Mutating a minibinder against Leptonema illini TetR

The target is the regulatory protein TetR from Leptonema illini, or possibly one domain of it: MTLKRKSATEKRPERTRGPYHHGNLKAELLRVGMRLLEKEGEEALSMRRLATEIGVSPAAAYRHFESKNHLLAGLVERGFQLLIRSTLRGAEADVIAAMRRYGTGYLRFAIRHPRLYRLLFQEPLYALSDSDGPIVRSAEPAFTLLVEMCQAGIEQKAFRPQSPVSMAHAAWALVHGFAHLKTESCLPPGLDTQSDFLLAHEALLKGWS

The starting design is a minibinder of 72 residues: MDERDDAYDRENFRVVLRAMLKLVKFALKTTDDPEDRRWFEELERKIERILENGGNPEDMEEMLRFINRSED

Predicted complex (target, then binder):
Amino acid sequence: MTLKRKSATEKRPERTRGPYHHGNLKAELLRVGMRLLEKEGEEALSMRRLATEIGVSPAAAYRHFESKNHLLAGLVERGFQLLIRSTLRGAEADVIAAMRRYGTGYLRFAIRHPRLYRLLFQEPLYALSDSDGPIVRSAEPAFTLLVEMCQAGIEQKAFRPQSPVSMAHAAWALVHGFAHLKTESCLPPGLDTQSDFLLAHEALLKGWS
Amino acid sequence: MDERDDAYDRENFRVVLRAMLKLVKFALKTTDDPEDRRWFEELERKIERILENGGNPEDMEEMLRFINRSED
């Protein structure tokens, strides 16, 4: 039998569906899931919807996430990774500049991913209580970085001697407050989250000097 | 800029880098995404090199370019 092997051009419609790869379906499910969450909300998420969007069977999707709650837990973990990554853009030799970039990086995440940001901080225990255990929701390493920057500012004599932990609490409360306001629909007209955060943050820096 | 100010600034920067390293190590314990893992592993390596080698300017600039090249 000499049935000719069909070439790549035979009956094959356009194959270019974007960057989907066979090698990491779990990552694709999270990426598409995060996009659907932000675009359409949590109610639009389903394992079948994700499988359809990616072009795989529902069984293949369930192999990675046993339920919607497992998917939501994965989105929370992904969200914390993105938040951490966004805050690390404050790596500068000048500690005051580093603190500003930490804050604006935090806000950049909340602005780009408001529904994911809300999920991180509004329902972390719910996502854990119906799954295999609590998601370790920890601001501790990110808070530790903020404390160390405050301490460095004191040692550089940019700030008066005072509690670096208390300073870090104030800075975090400020940036979290602006991030939370951005995730709600009740912002006053003309609020520029980044600029208004920086204005308020400068008042903290001055008060600590 | 005298030598004392430069040494003092370098030590404070190392404190910040150590805190960043703690955050990166925490992220590595919790991520399953291979692209995120690779990004955090590369940043970990760059920070550790700077801390080990005393913070030469080329390593510092390379780390900053790496961070700023990201999709964030």

The site is a largely helical face of the target. It takes in residues from Asn24 to Arg31, a helical stretch from Glu77 to Leu88, the loop from Arg89 to Ala93, Arg112, and another helical stretch from Arg137 to Gln156. All structures and outcomes here are computed, not measured, so even a believable effect on binding remains a prediction.

Each candidate adds a mutation to the working design, the best one so far, and is compared with it. At the outset this is the starting design, which the modelling cannot place reliably on the target.

1. What does F40L do in the binder's second helix? The candidate ranks about level with the starting design. Leucine keeps the position hydrophobic while giving up the aromatic ring, but neither version settles into a dependable position on the target, so there are no contacts to compare. Phe40 stays.

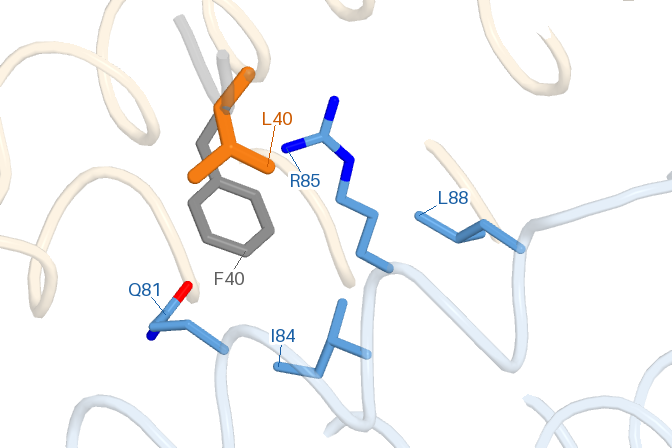
F40L near target Gln81, Ile84, Arg85 and Leu88, with the old side chain in gray, the new one in orange and target residues in blue. Throughout, dashed lines are the polar contacts of just the one model drawn; the text counts only contacts that most of the models share.

2. How does D33H fare in the loop between the binder's first and second helices? Predicted binding is essentially unchanged. The mutation replaces a negative charge with a mostly neutral ring, and the placement of the binder remains too uncertain to say what either side chain touches. The working design keeps Asp33.

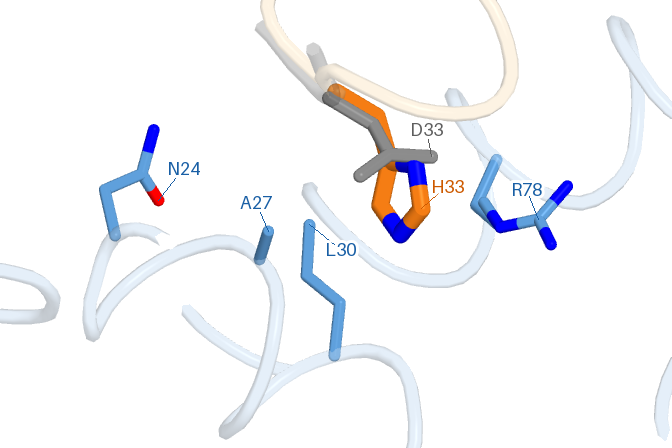
D33H with target Asn24, Ala27, Leu30 and Arg78.

3. What follows from A19K in the binder's first helix? It is predicted to diminish binding. A long, charged side chain might be hard to accommodate where there was only a methyl group, but with no trustworthy arrangement before or after, contacts cannot explain the result. Ala19 is retained.

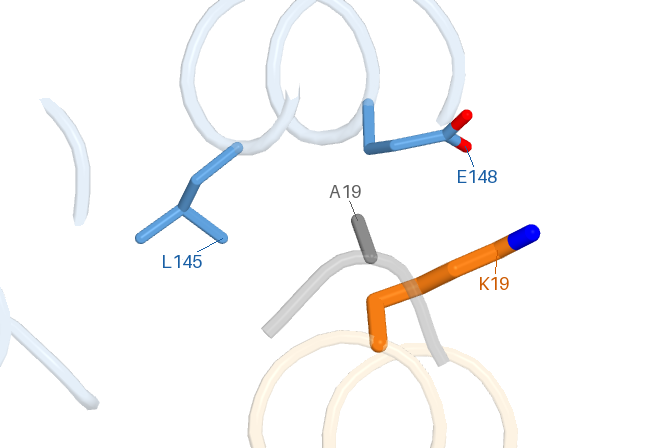
A19K beside target Leu145 and Glu148.

4. Does I67L, in the binder's third helix, make a difference? It brings a large predicted gain, and the binder now takes up a well-defined position. Leu67 rests against target Leu88 and Ala91, and its backbone forms a hydrogen bond with the backbone of target Gly90. Leucine and isoleucine are the same size, but leucine branches farther from the main chain and is more at home in a helix. That shape may let the binder sit closer to the target loop, although there are no reliable Ile67 contacts for comparison. I67L enters the working design.

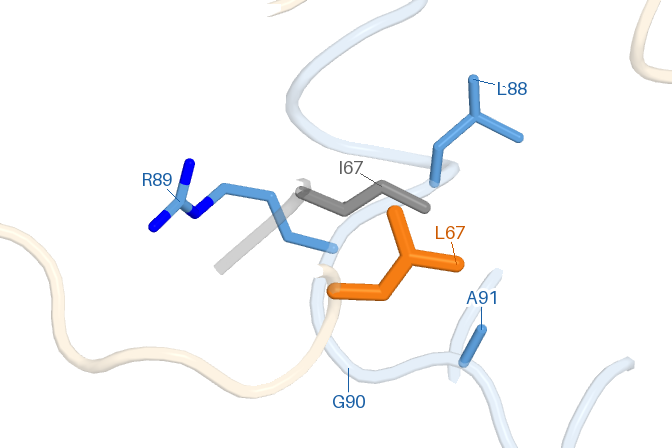
I67L with target Leu88, Arg89, Gly90 and Ala91.

5. What comes of S70P, in the binder's tail just past the third helix? This candidate ranks higher. Ser70 only grazes target Arg89, and Pro70 does the same, so the contacts do not account for the difference. One possibility is that proline, whose ring restricts the backbone, holds the tail in a useful shape. S70P is carried forward.

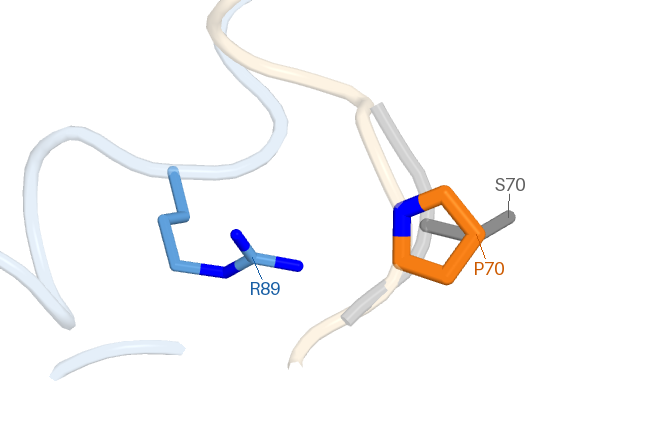
S70P near target Arg89.

6. How does the design respond to Y8A, early in its first helix? The ranking hardly moves. Tyr8 lies against target Glu155 and donates a hydrogen bond to its backbone, whereas Ala8 makes no lasting contact with the target. These interactions at the edge of the site therefore seem dispensable. With no predicted gain, the working design keeps Tyr8.

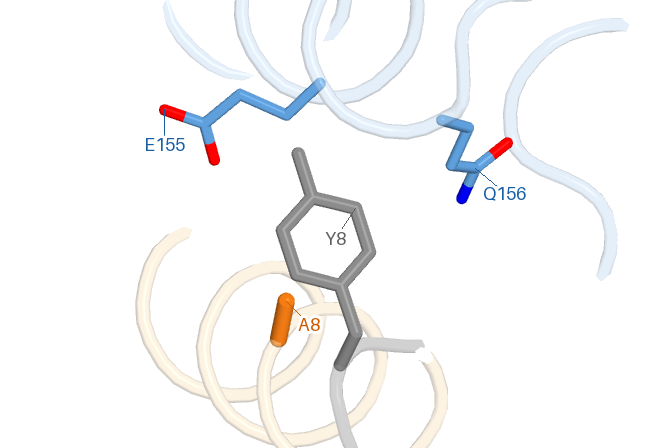
Y8A with target Glu155 and Gln156.

7. What happens when R69E reverses a charge in the binder's tail? There is no appreciable predicted gain or loss. Arg69 and Glu69 both form a hydrogen bond to target Arg89 through their own backbone, which probably explains why the charge matters so little. Elsewhere, binder Phe40 loses its contact with target Gln81, at no evident net cost. Arg69 remains.

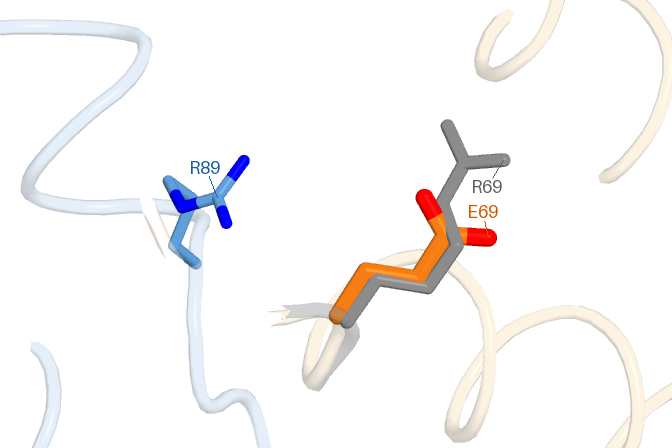
R69E next to target Arg89.

8. What is the effect of E71P, farther along the same tail? The result is a large predicted loss. Glu71 lies along target Arg89 and forms salt bridges with both Arg89 and target Arg112. Pro71 has no charge and merely brushes Arg89, and added contact between binder Leu67 and target Leu88 does not compensate. Losing the charge pairing is the likely cause, though a stiffer backbone may contribute. Proline is thus favored at position 70 and disfavored right next door, where it displaces an engaged side chain. Glu71 stays.

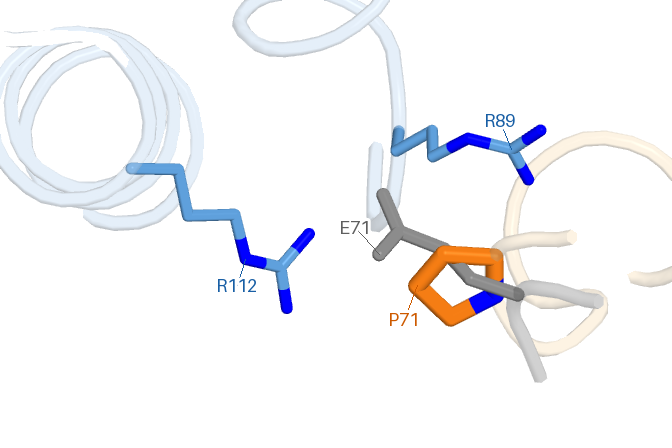
E71P with target Arg89 and Arg112.

9. Where does F40E, in the second helix, leave the design? It ranks far lower. In the working design, Phe40 spreads over target Gln81, Ile84 and Arg85, while with Glu40 the binder can no longer be placed reliably at all. An acid might seem a good partner for Arg85, but the ring probably serves to cover Ile84 and the nonpolar stems of its neighbors, where a carboxylate would be costly to bury. The neutral result for leucine says little about this, since it comes from a design with no settled position. Phe40 is kept.

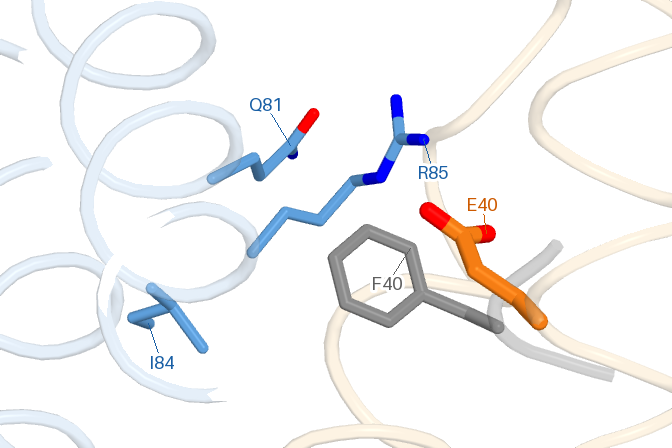
F40E with target Gln81, Ile84 and Arg85.

10. How does L64N play out in the binder's third helix? Binding is predicted to diminish. Leu64 sits against target Ala91 and Glu92, which the shorter, polar Asn64 scarcely reaches. Binder Asn68 also loses its contact with target Gly90 and its hydrogen bond to the backbone of target Ala91, and binder Tyr8 leaves target Glu155. New contacts from binder Asn12, Met20 and Leu67, to target Gln156, Ala91 and Arg89 respectively, do not make up the difference. Leucine appears to help seat this helix on the target loop, and it stays.

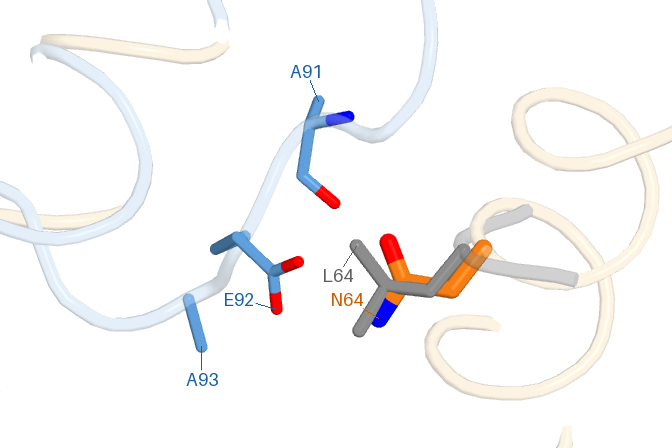
L64N with target Ala91, Glu92 and Ala93.

11. What does F26E do in the binder's first helix? It is predicted to boost binding. Phe26 touches target Arg137, Ser138 and Pro141, and Glu26 keeps only the contact with Pro141. Meanwhile, binder Thr30 comes to rest on target Glu77, and binder Leu67 picks up contact with target Leu88. No salt bridge from Glu26 appears, so the explanation may be that removing a bulky ring from a fairly polar patch lets the rest of the binder settle better. The substitution that is so costly at position 40 meets different surroundings here. F26E joins the working design.

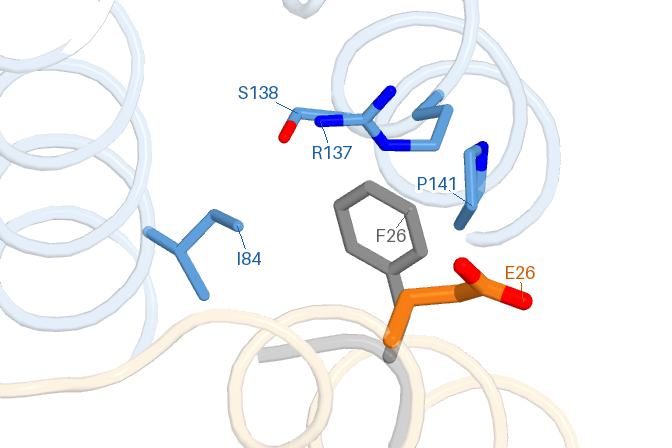
F26E with target Ile84, Arg137, Ser138 and Pro141.

12. Does A7L, near the start of the first helix, change the picture? The candidate ranks about the same. Neither Ala7 nor Leu7 keeps in touch with the target, so the added hydrophobic surface has nothing there to cover. Binder Asn12 gains a contact with target Ala152, without a clear predicted benefit. Ala7 is retained.

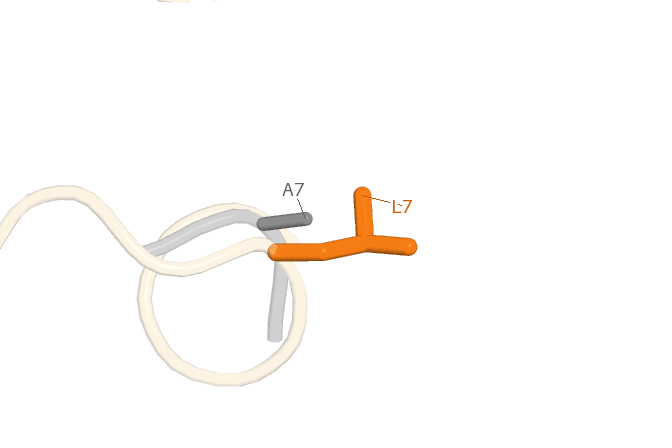
A7L, with no target residue near enough to be drawn.

13. What is the outcome of L43F in the binder's second helix? It is predicted to diminish binding sharply. Leu43 is only just within reach of target Leu88, and Phe43 makes fuller contact with it. However, binder Leu67 loses its own contact with Leu88, binder Leu64 leaves target Ala93, and binder Asn68 leaves target Gly90. The larger ring seems to crowd the third helix away from the target, improving a local contact at the expense of its neighbors. Leu43 stays.

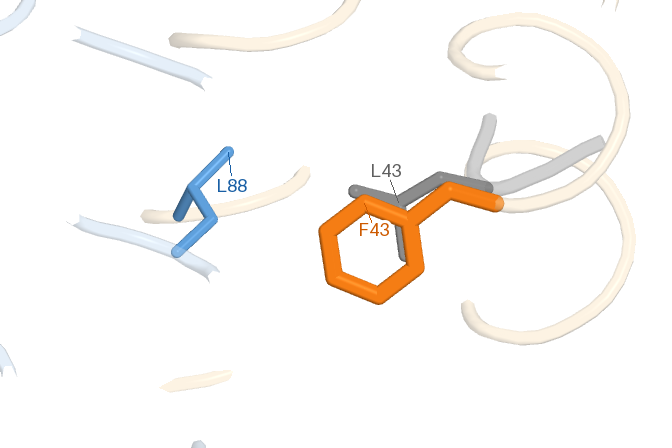
L43F beside target Leu88.

14. How does D32R fare in the loop after the binder's first helix? It gives a predicted loss. Asp32 lies against target Lys26 and forms a salt bridge with it, whereas Arg32 pairs with target Glu77 and the whole binder shifts. Binder Val16 now meets target Val95, and binder Lys22 forms a salt bridge with target Glu148. In exchange, binder Ala19 and Met20 come off target Leu145, and binder Leu23 comes off target Ala142. The new charge pairs probably cannot repay the loss of that hydrophobic packing. Asp32 is kept.

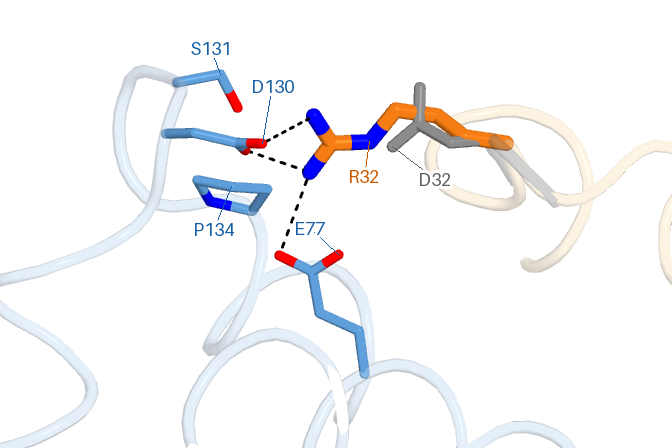
D32R, with the old binder laid onto the new pose and target Glu77, Asp130, Ser131 and Pro134 drawn.

15. What comes of V15R in the first helix? The candidate ranks higher. Val15 simply touches target Glu148. Arg15 preserves that contact and adds salt bridges to Glu148 and target Glu155, though binder Asp33 loses some contact with target Arg78. Arginine plausibly suits the spot because its long stem takes over valine's packing while its charged tip reaches acids about two helical turns apart. V15R is carried forward.

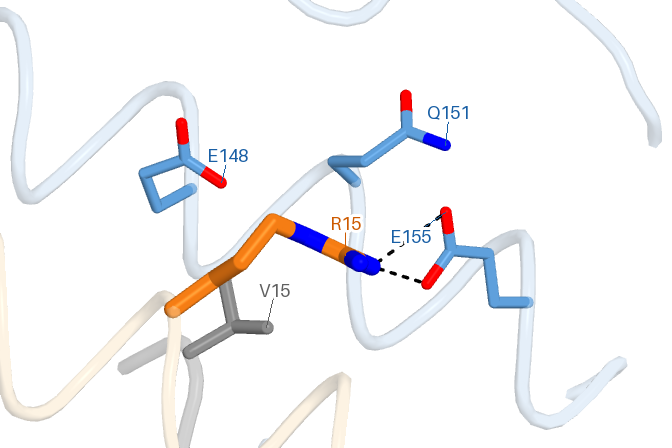
V15R with target Glu148, Gln151 and Glu155.

16. What does A7L do now that the binder carries Arg15? Predicted binding again holds about steady. Position 7 makes no persistent contact with the target as either alanine or leucine, which suggests that it lies outside the interface. The working design keeps Ala7.

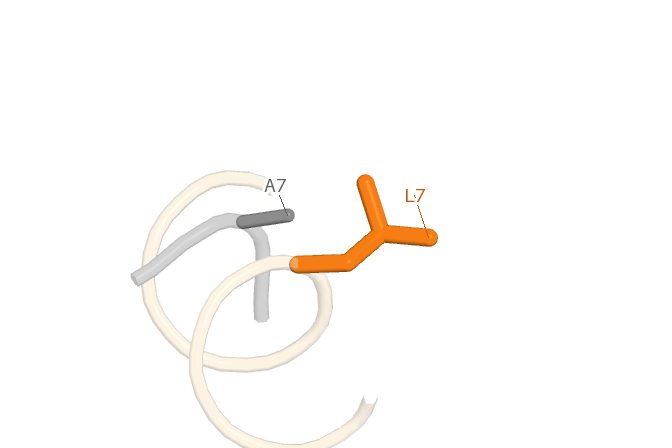
A7L in the design carrying Arg15, with no target residue close enough to be shown.

The best design overall is candidate 15, which combines I67L, S70P, F26E and V15R. It ranks far higher than the starting design, and its interface is predicted with confidence.

Its sequence is: MDERDDAYDRENFRRVLRAMLKLVKEALKTTDDPEDRRWFEELERKIERILENGGNPEDMEEMLRFLNRPED

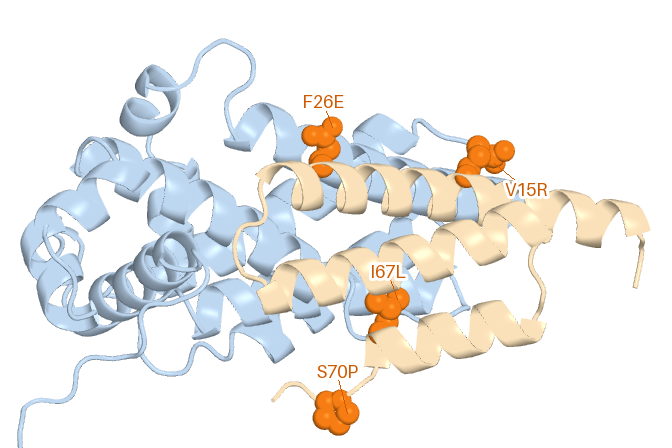
The whole final complex, with the target in pale blue, the binder in pale orange and the side chains that differ from the start as orange spheres.

Against this target, the predictions favor a hydrophobic center with well-fitted side chains. Binder Phe40 covers target Gln81, Ile84 and Arg85, with binder Trp39 alongside on target Arg85 and Arg89. Binder Leu64 and Leu67 hold the target stretch from Leu88 to Ala93, supported by hydrogen bonds from binder positions 67 to 69. On the binder's first helix, Val16, Ala19, Met20 and Leu23 line the target helix from Pro141 to Met149, although of these only Ala19 is tested by mutation.

Around that center, the predictions favor matching charges. Binder Arg15 pairs with target Glu148 and Glu155, Glu71 with target Arg89 and Arg112, and Asp32 with target Lys26. The final model also pairs binder Asp33 and Asp36 with target arginines, and binder Lys22 with target Glu140. Glutamate at binder position 26 and proline at 70 are preferred for less certain reasons, while the changes tried at 7, 8 and 69 make little difference.

The predictions argue against an acid at binder position 40, a short polar residue at 64, an aromatic ring at 43, arginine at 32, proline at 71 and, on weaker structural evidence, lysine at 19. They favor a new contact most when it leaves the existing packing in place.